# A minibinder against a Bacillota ferredoxin domain protein

A methionine near the end of the target's C-terminal helix stands out at this site, offering a binder both a flexible nonpolar side chain and a backbone to hydrogen bond with. The target is a (2Fe-2S) ferredoxin domain-containing protein from Bacillota, possibly a single domain of it, and its partner is a helical minibinder of 69 residues.

Target sequence: MKIAICTGSKCTFYGSSHIIESLEDLQESMQTMEGIRDDFVLEIELLPCEGHCKGDEKVAPLVYVDGEAVPMATGPMIMERVLNEAMRID

Starting binder: MKELVKALLKVMLNPDEHPDEYWRELVREAKRAHVDKAMIRLIRIMAKATDSPVAKRLLERLIRYIQNN

Co-folded model of the target and the binder:
Amino acid sequence: MKIAICTGSKCTFYGSSHIIESLEDLQESMQTMEGIRDDFVLEIELLPCEGHCKGDEKVAPLVYVDGEAVPMATGPMIMERVLNEAMRID
Amino acid sequence: MKELVKALLKVMLNPDEHPDEYWRELVREAKRAHVDKAMIRLIRIMAKATDSPVAKRLLERLIRYIQNN
């Protein structure tokens, strides 16, 4: 599972750094959790983004979940996507 | 364990809805699951990640409940 996070200055101002921290914490925590798929891999990619995240709050912060664009992303939203996949929550 | 995680995610995504019902569900599922240190860490990460004071307060309360019982 690949999460790509825009690190442009506007996206960072509106919370992408908090999202990154949350996902890094989650990734580390899942290494010792029971119920995580043995074959689950979380990849976090930081995108050098310019112009895509121009202070337009309708788009920032922008995150991609396996290539699907998620505008106005929050830590909880992305964590839900990750945990559903990692634990096969139906 | 999955049911506890489902309950936690409900709080994270819909923090303003029915906090008393969330609390009862969280306690029920925490009693049924054998909550270990890894799960407590996840709950702390969730409490840190949320921008909702309601959700943060519920999750921190749950951690104290687990640690005292």

Every structure and outcome here is a computed view of the interface, with nothing measured in a laboratory.

In the starting design, the binder's helix 1 lies along target P76, E80, L83, M87 and I89, while its helix 3 meets the target stretch from H18 to M33. Each variant is made from and compared with the current lead, initially the starting design.

## 1. L9K + A49G

Predicted binding strength for L9K + A49G is far lower than for the current lead. Binder L9, in helix 1, rests against target E80 and L83; lysine gives up L83 and hydrogen bonds to target N84. In helix 3, G49 loses alanine's backbone hydrogen bond to target H18 and only grazes the surface. The hydrogen bond from binder K2 to target M87 also disappears. A charge in a nonpolar seat and a helix-loosening glycine could each be responsible.

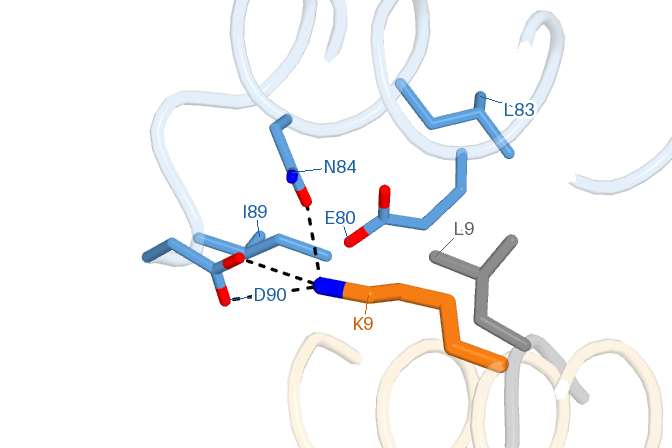
L9K beside target E80, L83 and N84, with the old side chain gray, the new one orange and target residues blue. Dashes in these pictures mark polar contacts in a single prediction; only those that persist from model to model count as bonds in the text.

## 2. K6Q + P15G + R32K + L59F

With K6Q + P15G + R32K + L59F, the modelled binder is likely on par with the current lead, which stays. Glutamine at binder position 6 leans on target I89 as lysine does, suggesting that this contact needs no charge. The other changes lie off the interface. Binder M12 and A49 pick up target M79, without evident benefit.

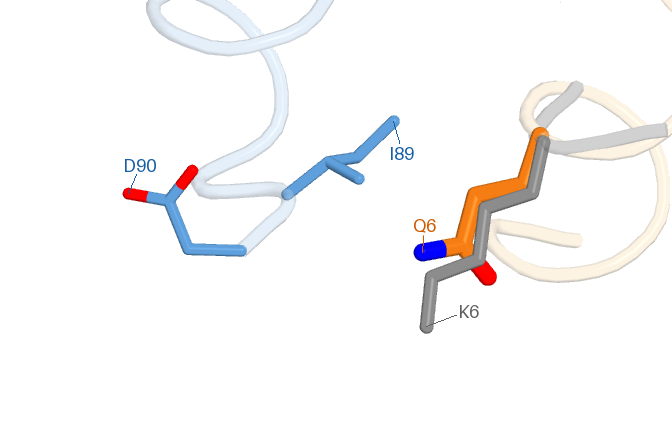
K6Q with target I89 and D90.

## 3. V5T + V35P

Following V5T + V35P, the binder is expected to hold the target about as strongly as before, and the lead is unchanged. Threonine shares valine's branched shape and keeps its contacts from helix 1 to target M87 and I89, which may be why the hydroxyl is tolerated. Binder loop position 35 has no lasting contact either way.

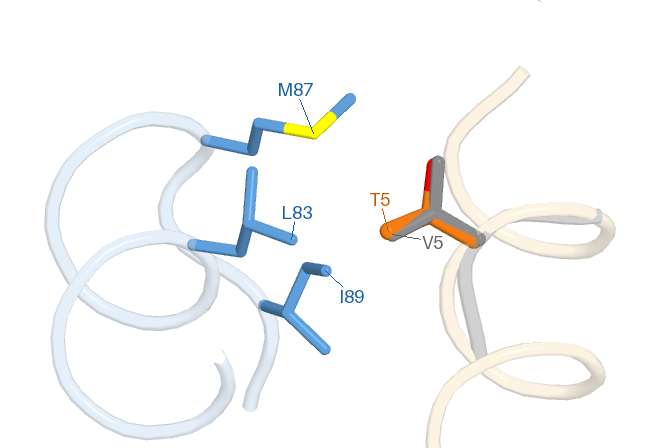
V5T among target L83, M87 and I89.

## 4. A38M + L42I

Upon A38M + L42I, the complex is predicted to form less readily. Both helix 3 positions still touch target M33, and the longer M38 also reaches target T32. Further contacts appear elsewhere, and binder D36 no longer sits near the like charge of target E34. These apparently helpful shifts do not explain the loss, and neither change is kept.

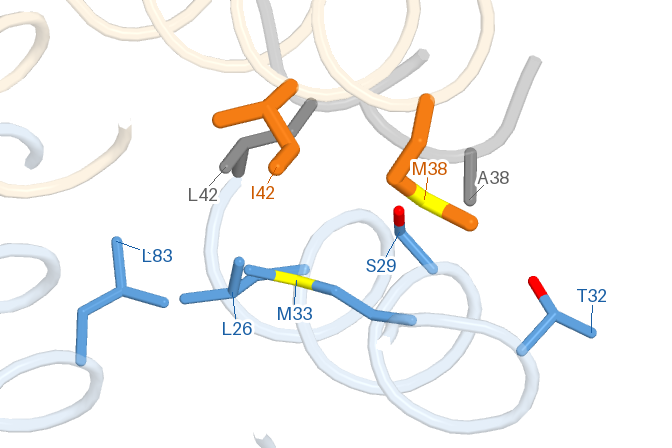
A38M + L42I near target S29, T32 and M33.

## 5. M1P + N14H + K31R

The computed binding outcome for M1P + N14H + K31R is a gain, making this variant the current lead. At the binder's N-terminus, M1 only brushes target M87, whereas proline settles against it. Binder positions 14 and 31 stay clear of the target. A rigid nonpolar ring plausibly suits the methionine surface, although the proline's share of the gain is not isolated.

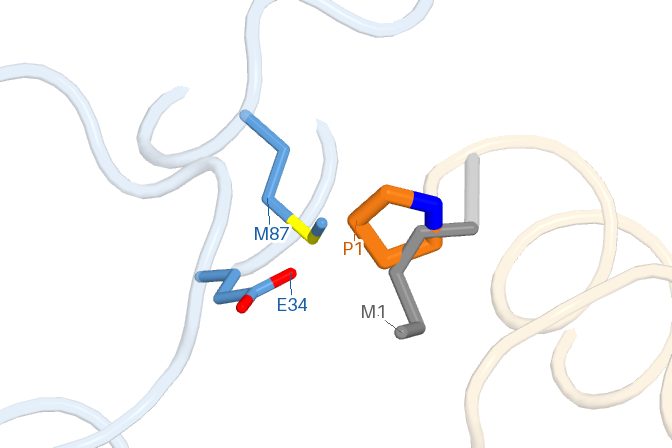
M1P beside target E34 and M87.

## 6. K6A + A38V + L42R + A49G

For K6A + A38V + L42R + A49G, predicted binding falls far below the current lead's. No reliable bound arrangement emerges, so only the old contacts offer clues. The changes shorten the side chain lying on target I89, bring branching and charge to the positions against target M33, and put glycine in helix 3. A49G also features in variant 1, which makes it a suspect without proving it harmful.

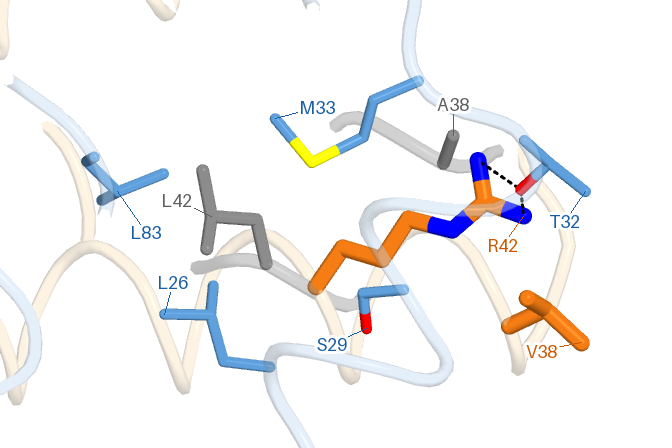
L42R + A38V with target L26, T32, M33 and L83.

## 7. P15G + K37R

With P15G + K37R, the modelled binder is likely tighter and becomes the current lead. Neither position, in helices 1 and 3 respectively, holds a contact with the target. Binder M12 and A49 gain target M79, while binder K2 stops resting on target M87. Variant 2 also carries P15G and gains the same M79 contacts without improving, so the contacts leave this result unexplained.

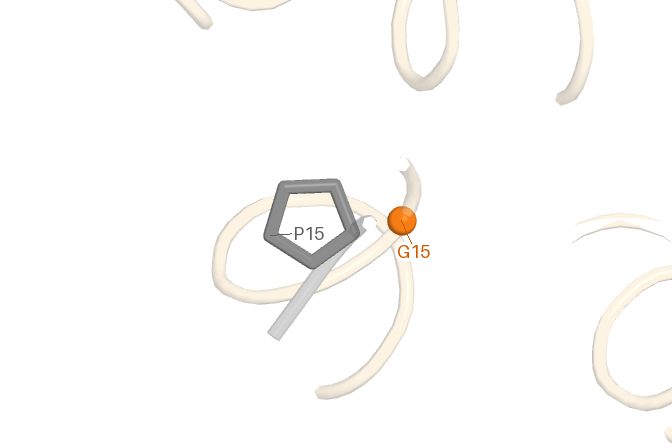
P15G, with no target residue near enough to be drawn.

## 8. L9I + H18D + Y22L

Following L9I + H18D + Y22L, the binder is predicted to bind about as strongly as before, so the lead stands. Isoleucine at binder position 9 preserves the packing against target E80 and L83, suggesting that either aliphatic shape fits. The binder's own H18 and Y22 are away from the interface, as are their replacements.

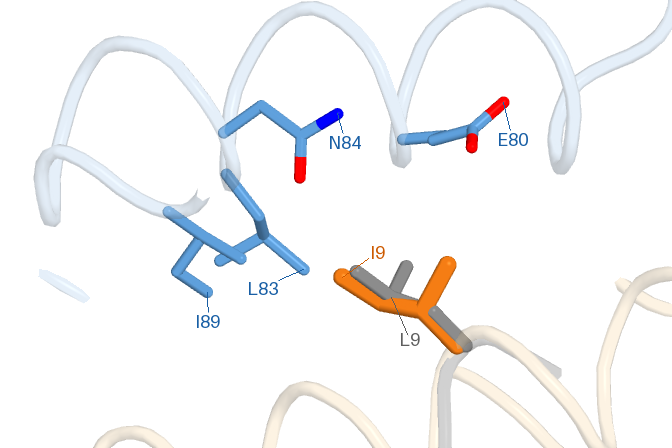
L9I beside target E80, L83 and N84.

## 9. P1K + L9N + L13V + T50Y

Upon P1K + L9N + L13V + T50Y, the complex is expected to form far less readily, and the binder cannot be placed with confidence. In the lead, binder P1 meets target E34 and M87, L9 meets target E80 and L83, and L13 covers target P76 and E80. Making this face more polar and less filled may undo its packing. The bulky tyrosine, at a loop position skimming target P76, could also interfere.

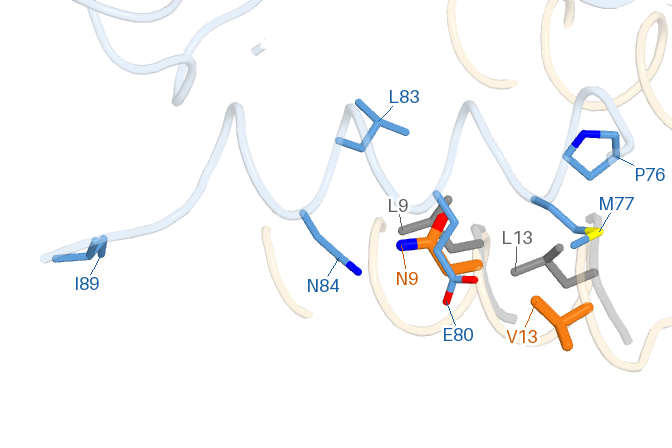
L9N + L13V facing target P76, E80 and L83.

## 10. V5L + M12L

The computed binding outcome for V5L + M12L is a large loss, although both helix 1 changes are conservative. Binder L5 retains target M87 and I89, but L12 keeps target P76 while losing M79. Binder P1 loses its packing, and K2 its hydrogen bond to the backbone of target R88. Leucine may lack methionine's reach at position 12, or its extra bulk at position 5 may displace the binder's N-terminus.

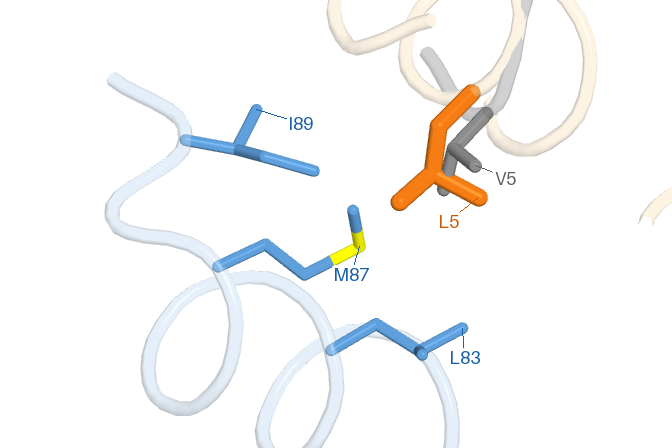
V5L among target L83, M87 and I89.

## 11. P1H + K2M

Modelled binding strength for P1H + K2M is much lower than for the current lead. Binder H1 touches target E34 but no longer M87. Binder K2 hydrogen bonds to the backbone of target M87 and R88, whereas methionine merely lies against target I89. Lysine's amino group suits the free carbonyls at a helix end, so its removal is a plausible cost, alongside that of the proline.

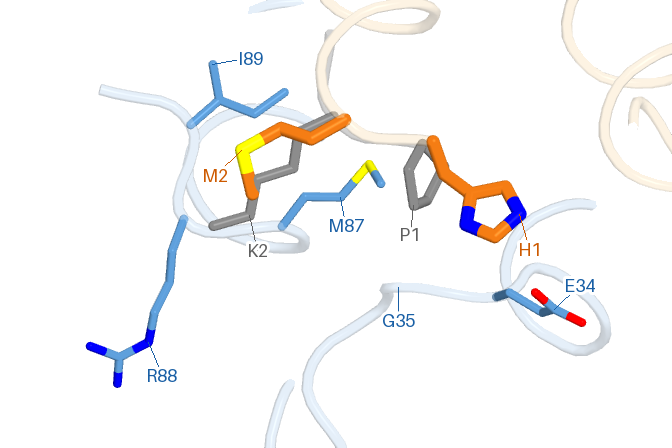
K2M + P1H near target E34, M87, R88 and I89.

## 12. E3R + L9I + I45V + D51H

With E3R + L9I + I45V + D51H, the binder is predicted to be tighter and takes over as the current lead. In helix 3, V45 keeps target D25 and adds the nonpolar L26. In the following loop, H51 lies against target T74 and P76, where aspartate has no stable contact. Binder I9 preserves leucine's contacts, as in variant 8, and R3 stays off the target. The new packing points to positions 45 and 51, though neither is tested alone.

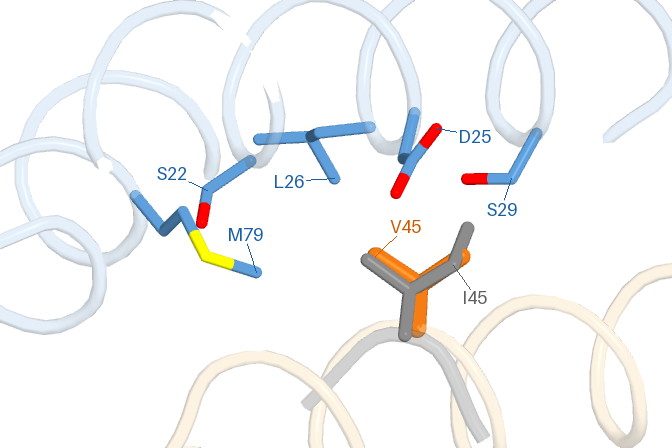
I45V with target D25, L26 and M79.

## 13. P1Y + A49I

Following P1Y + A49I, the binder is expected to bind far more weakly. Binder Y1 keeps target E34 but loses M87. Binder I49 extends beyond alanine's partner, target M79, to S22 and P76. Meanwhile, binder V45 loses target L26, and binder K2 its hydrogen bond to target R88. Larger side chains may be propping the surfaces apart even as they add local contacts.

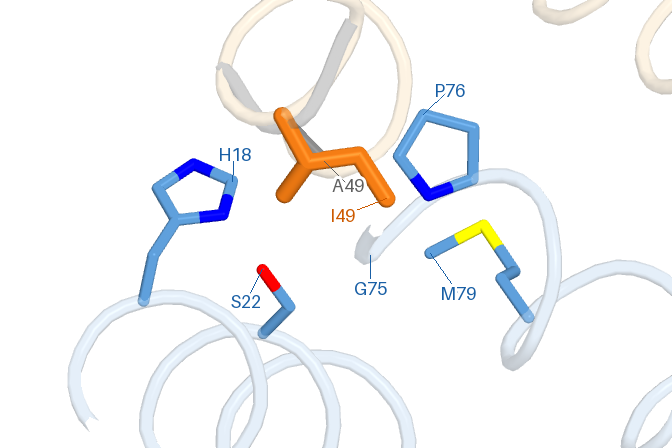
A49I among target S22, P76 and M79.

## 14. L13Y + V45A

Upon L13Y + V45A, the modelled complex forms much less readily. Binder Y13 hydrogen bonds to target E80 but shifts from target P76 to M77, and binder H51 also leaves P76. The shorter A45 retains target D25 without reaching L26. Uncovering these nonpolar target residues probably outweighs the new hydrogen bond and the packing gained elsewhere.

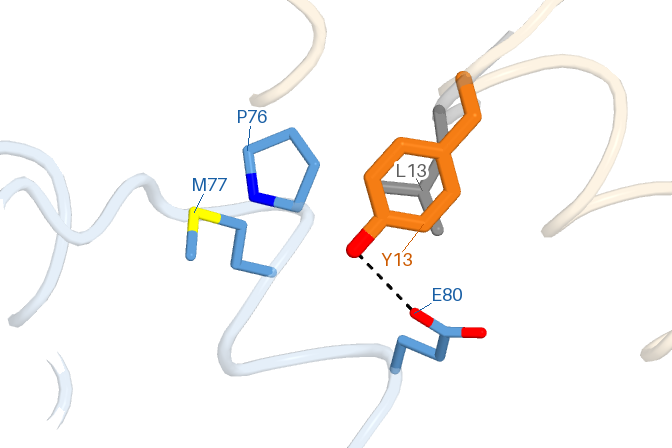
L13Y beside target P76, M77 and E80.

## 15. P1K + K6H + M12E + V45F

The predicted binding outcome for P1K + K6H + M12E + V45F is a heavy loss, with no dependable structure for the complex. Every changed position touches the target in the lead. M12E puts a charge where methionine covers target P76 and M79, and V45F puts a large ring where valine meets target D25 and L26. Either could be disruptive, as could the changes facing target M87 and I89.

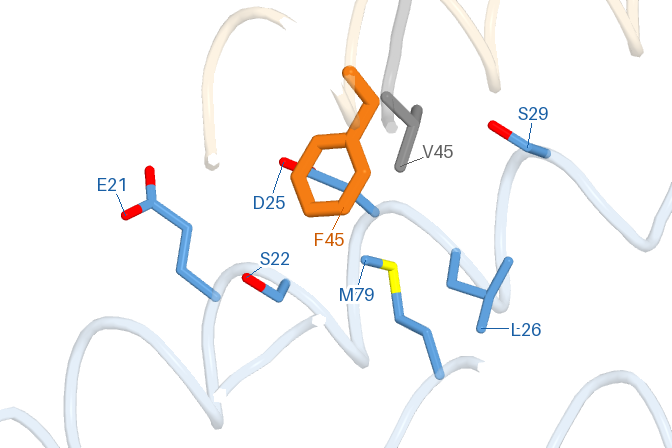
V45F with target S22, D25, L26 and M79.

## 16. I9H + L13Y

Computed binding strength for I9H + L13Y is far below that of the current lead. Binder H9 still touches target E80 and L83, though with a more polar ring. Y13 again trades target P76 for M77 and hydrogen bonds to E80. Binder V5 and K6 lose target I89, and binder K2 its bond to target R88, suggesting that helix 1 sits less snugly. Both variants with L13Y fare poorly, but each includes another change.

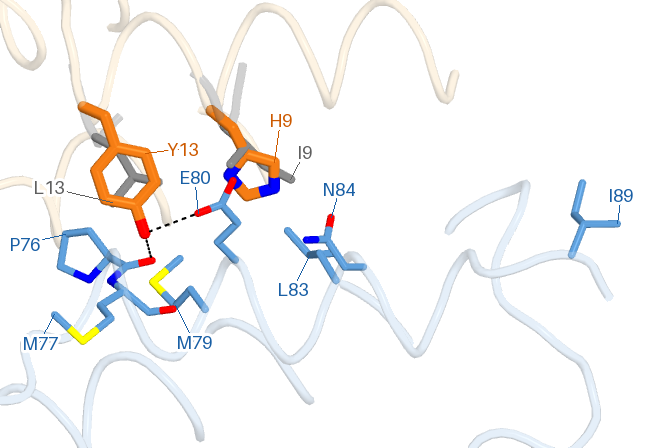
L13Y + I9H facing target P76, M77, E80 and L83.

## 17. V5D + I9P + A49S + H51K

With V5D + I9P + A49S + H51K, the binder is predicted to be far looser, and it docks differently. Binder D5 moves to target P76, and P9 to target D25, L26 and M79. Binder S49 and K51 form backbone hydrogen bonds with target E34 and T32, respectively. A charge and a helix-breaking proline on the nonpolar face of helix 1 probably disfavor the original arrangement.

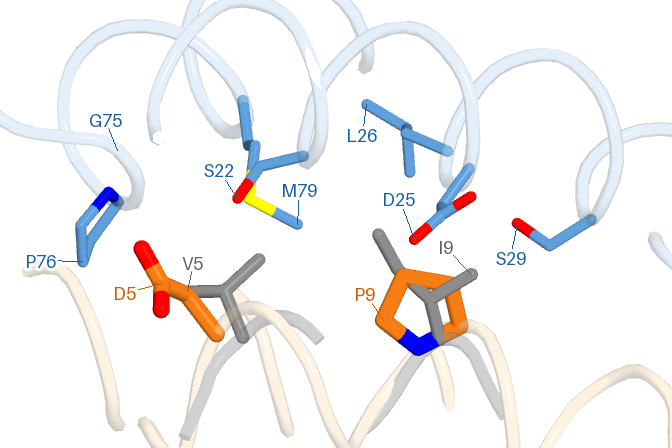
I9P + V5D near target D25, L26, P76 and M79, with the old binder laid onto the new pose.

## 18. P1W + R41L + K48L + A49T

Following P1W + R41L + K48L + A49T, the binder is expected to bind much more weakly, and its placement is uncertain. In the lead, binder R41 hydrogen bonds to target T32, and binder K48 forms salt bridges with target E21 and D25. Leucine can supply neither interaction, which may explain the loss, although added bulk at binder positions 1 and 49 could contribute.

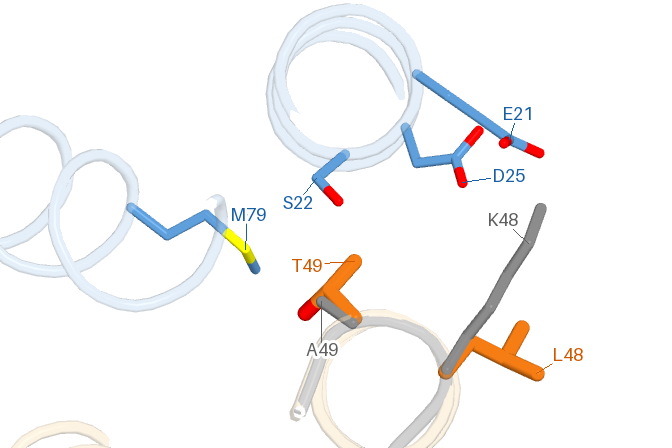
A49T + K48L near target E21, S22, D25 and M79, with the variant laid onto the earlier design's pose.

## The resulting design and what the target asks of a binder

The best design is variant 12, predicted to bind far better than the start. It accumulates M1P + N14H + K31R, then P15G + K37R, then E3R + L9I + I45V + D51H.

Final binder: PKRLVKALIKVMLHGDEHPDEYWRELVREARRAHVDRAMIRLIRVMAKATHSPVAKRLLERLIRYIQNN

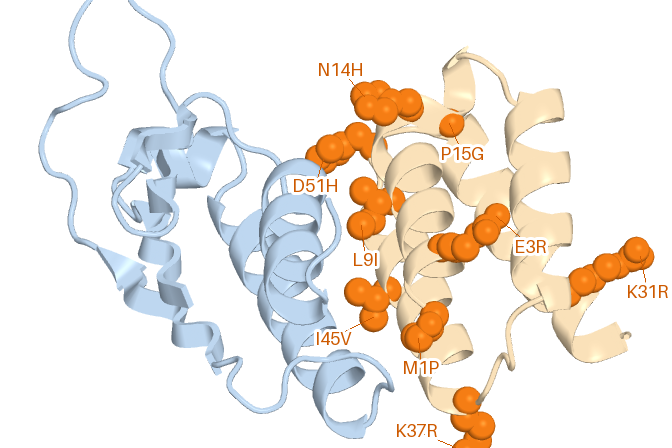
The whole final complex, with the target pale blue, the binder pale orange and side chains that differ from the start as orange spheres.

Because the changes come in groups, preferences at single positions are inferences. Along binder helix 1, the predictions favor a closely fitted, largely nonpolar face: proline at 1 against target M87, valine or threonine at 5 against M87 and I89, leucine or isoleucine at 9 against L83, methionine at 12 reaching M79, and leucine at 13 over P76. Lysine at binder position 2 ties this face to the target backbone at R88.

Along binder helix 3, they favor A38 and L42 against target M33, valine at 45 against target L26, and a small alanine at 49 beside target M79, followed by loop histidine 51 on target T74 and P76. Binder R41 and K48 provide polar partners for target T32 and the acidic E21 and D25.

The predictions disfavor designs that put charge or proline into the nonpolar middle of helix 1, enlarge the side chains at binder positions 1, 5, 13, 38 or 49, place glycine at 49, or strip away the polar partners. They favor a close fit across both helices over extra contacts at any one spot.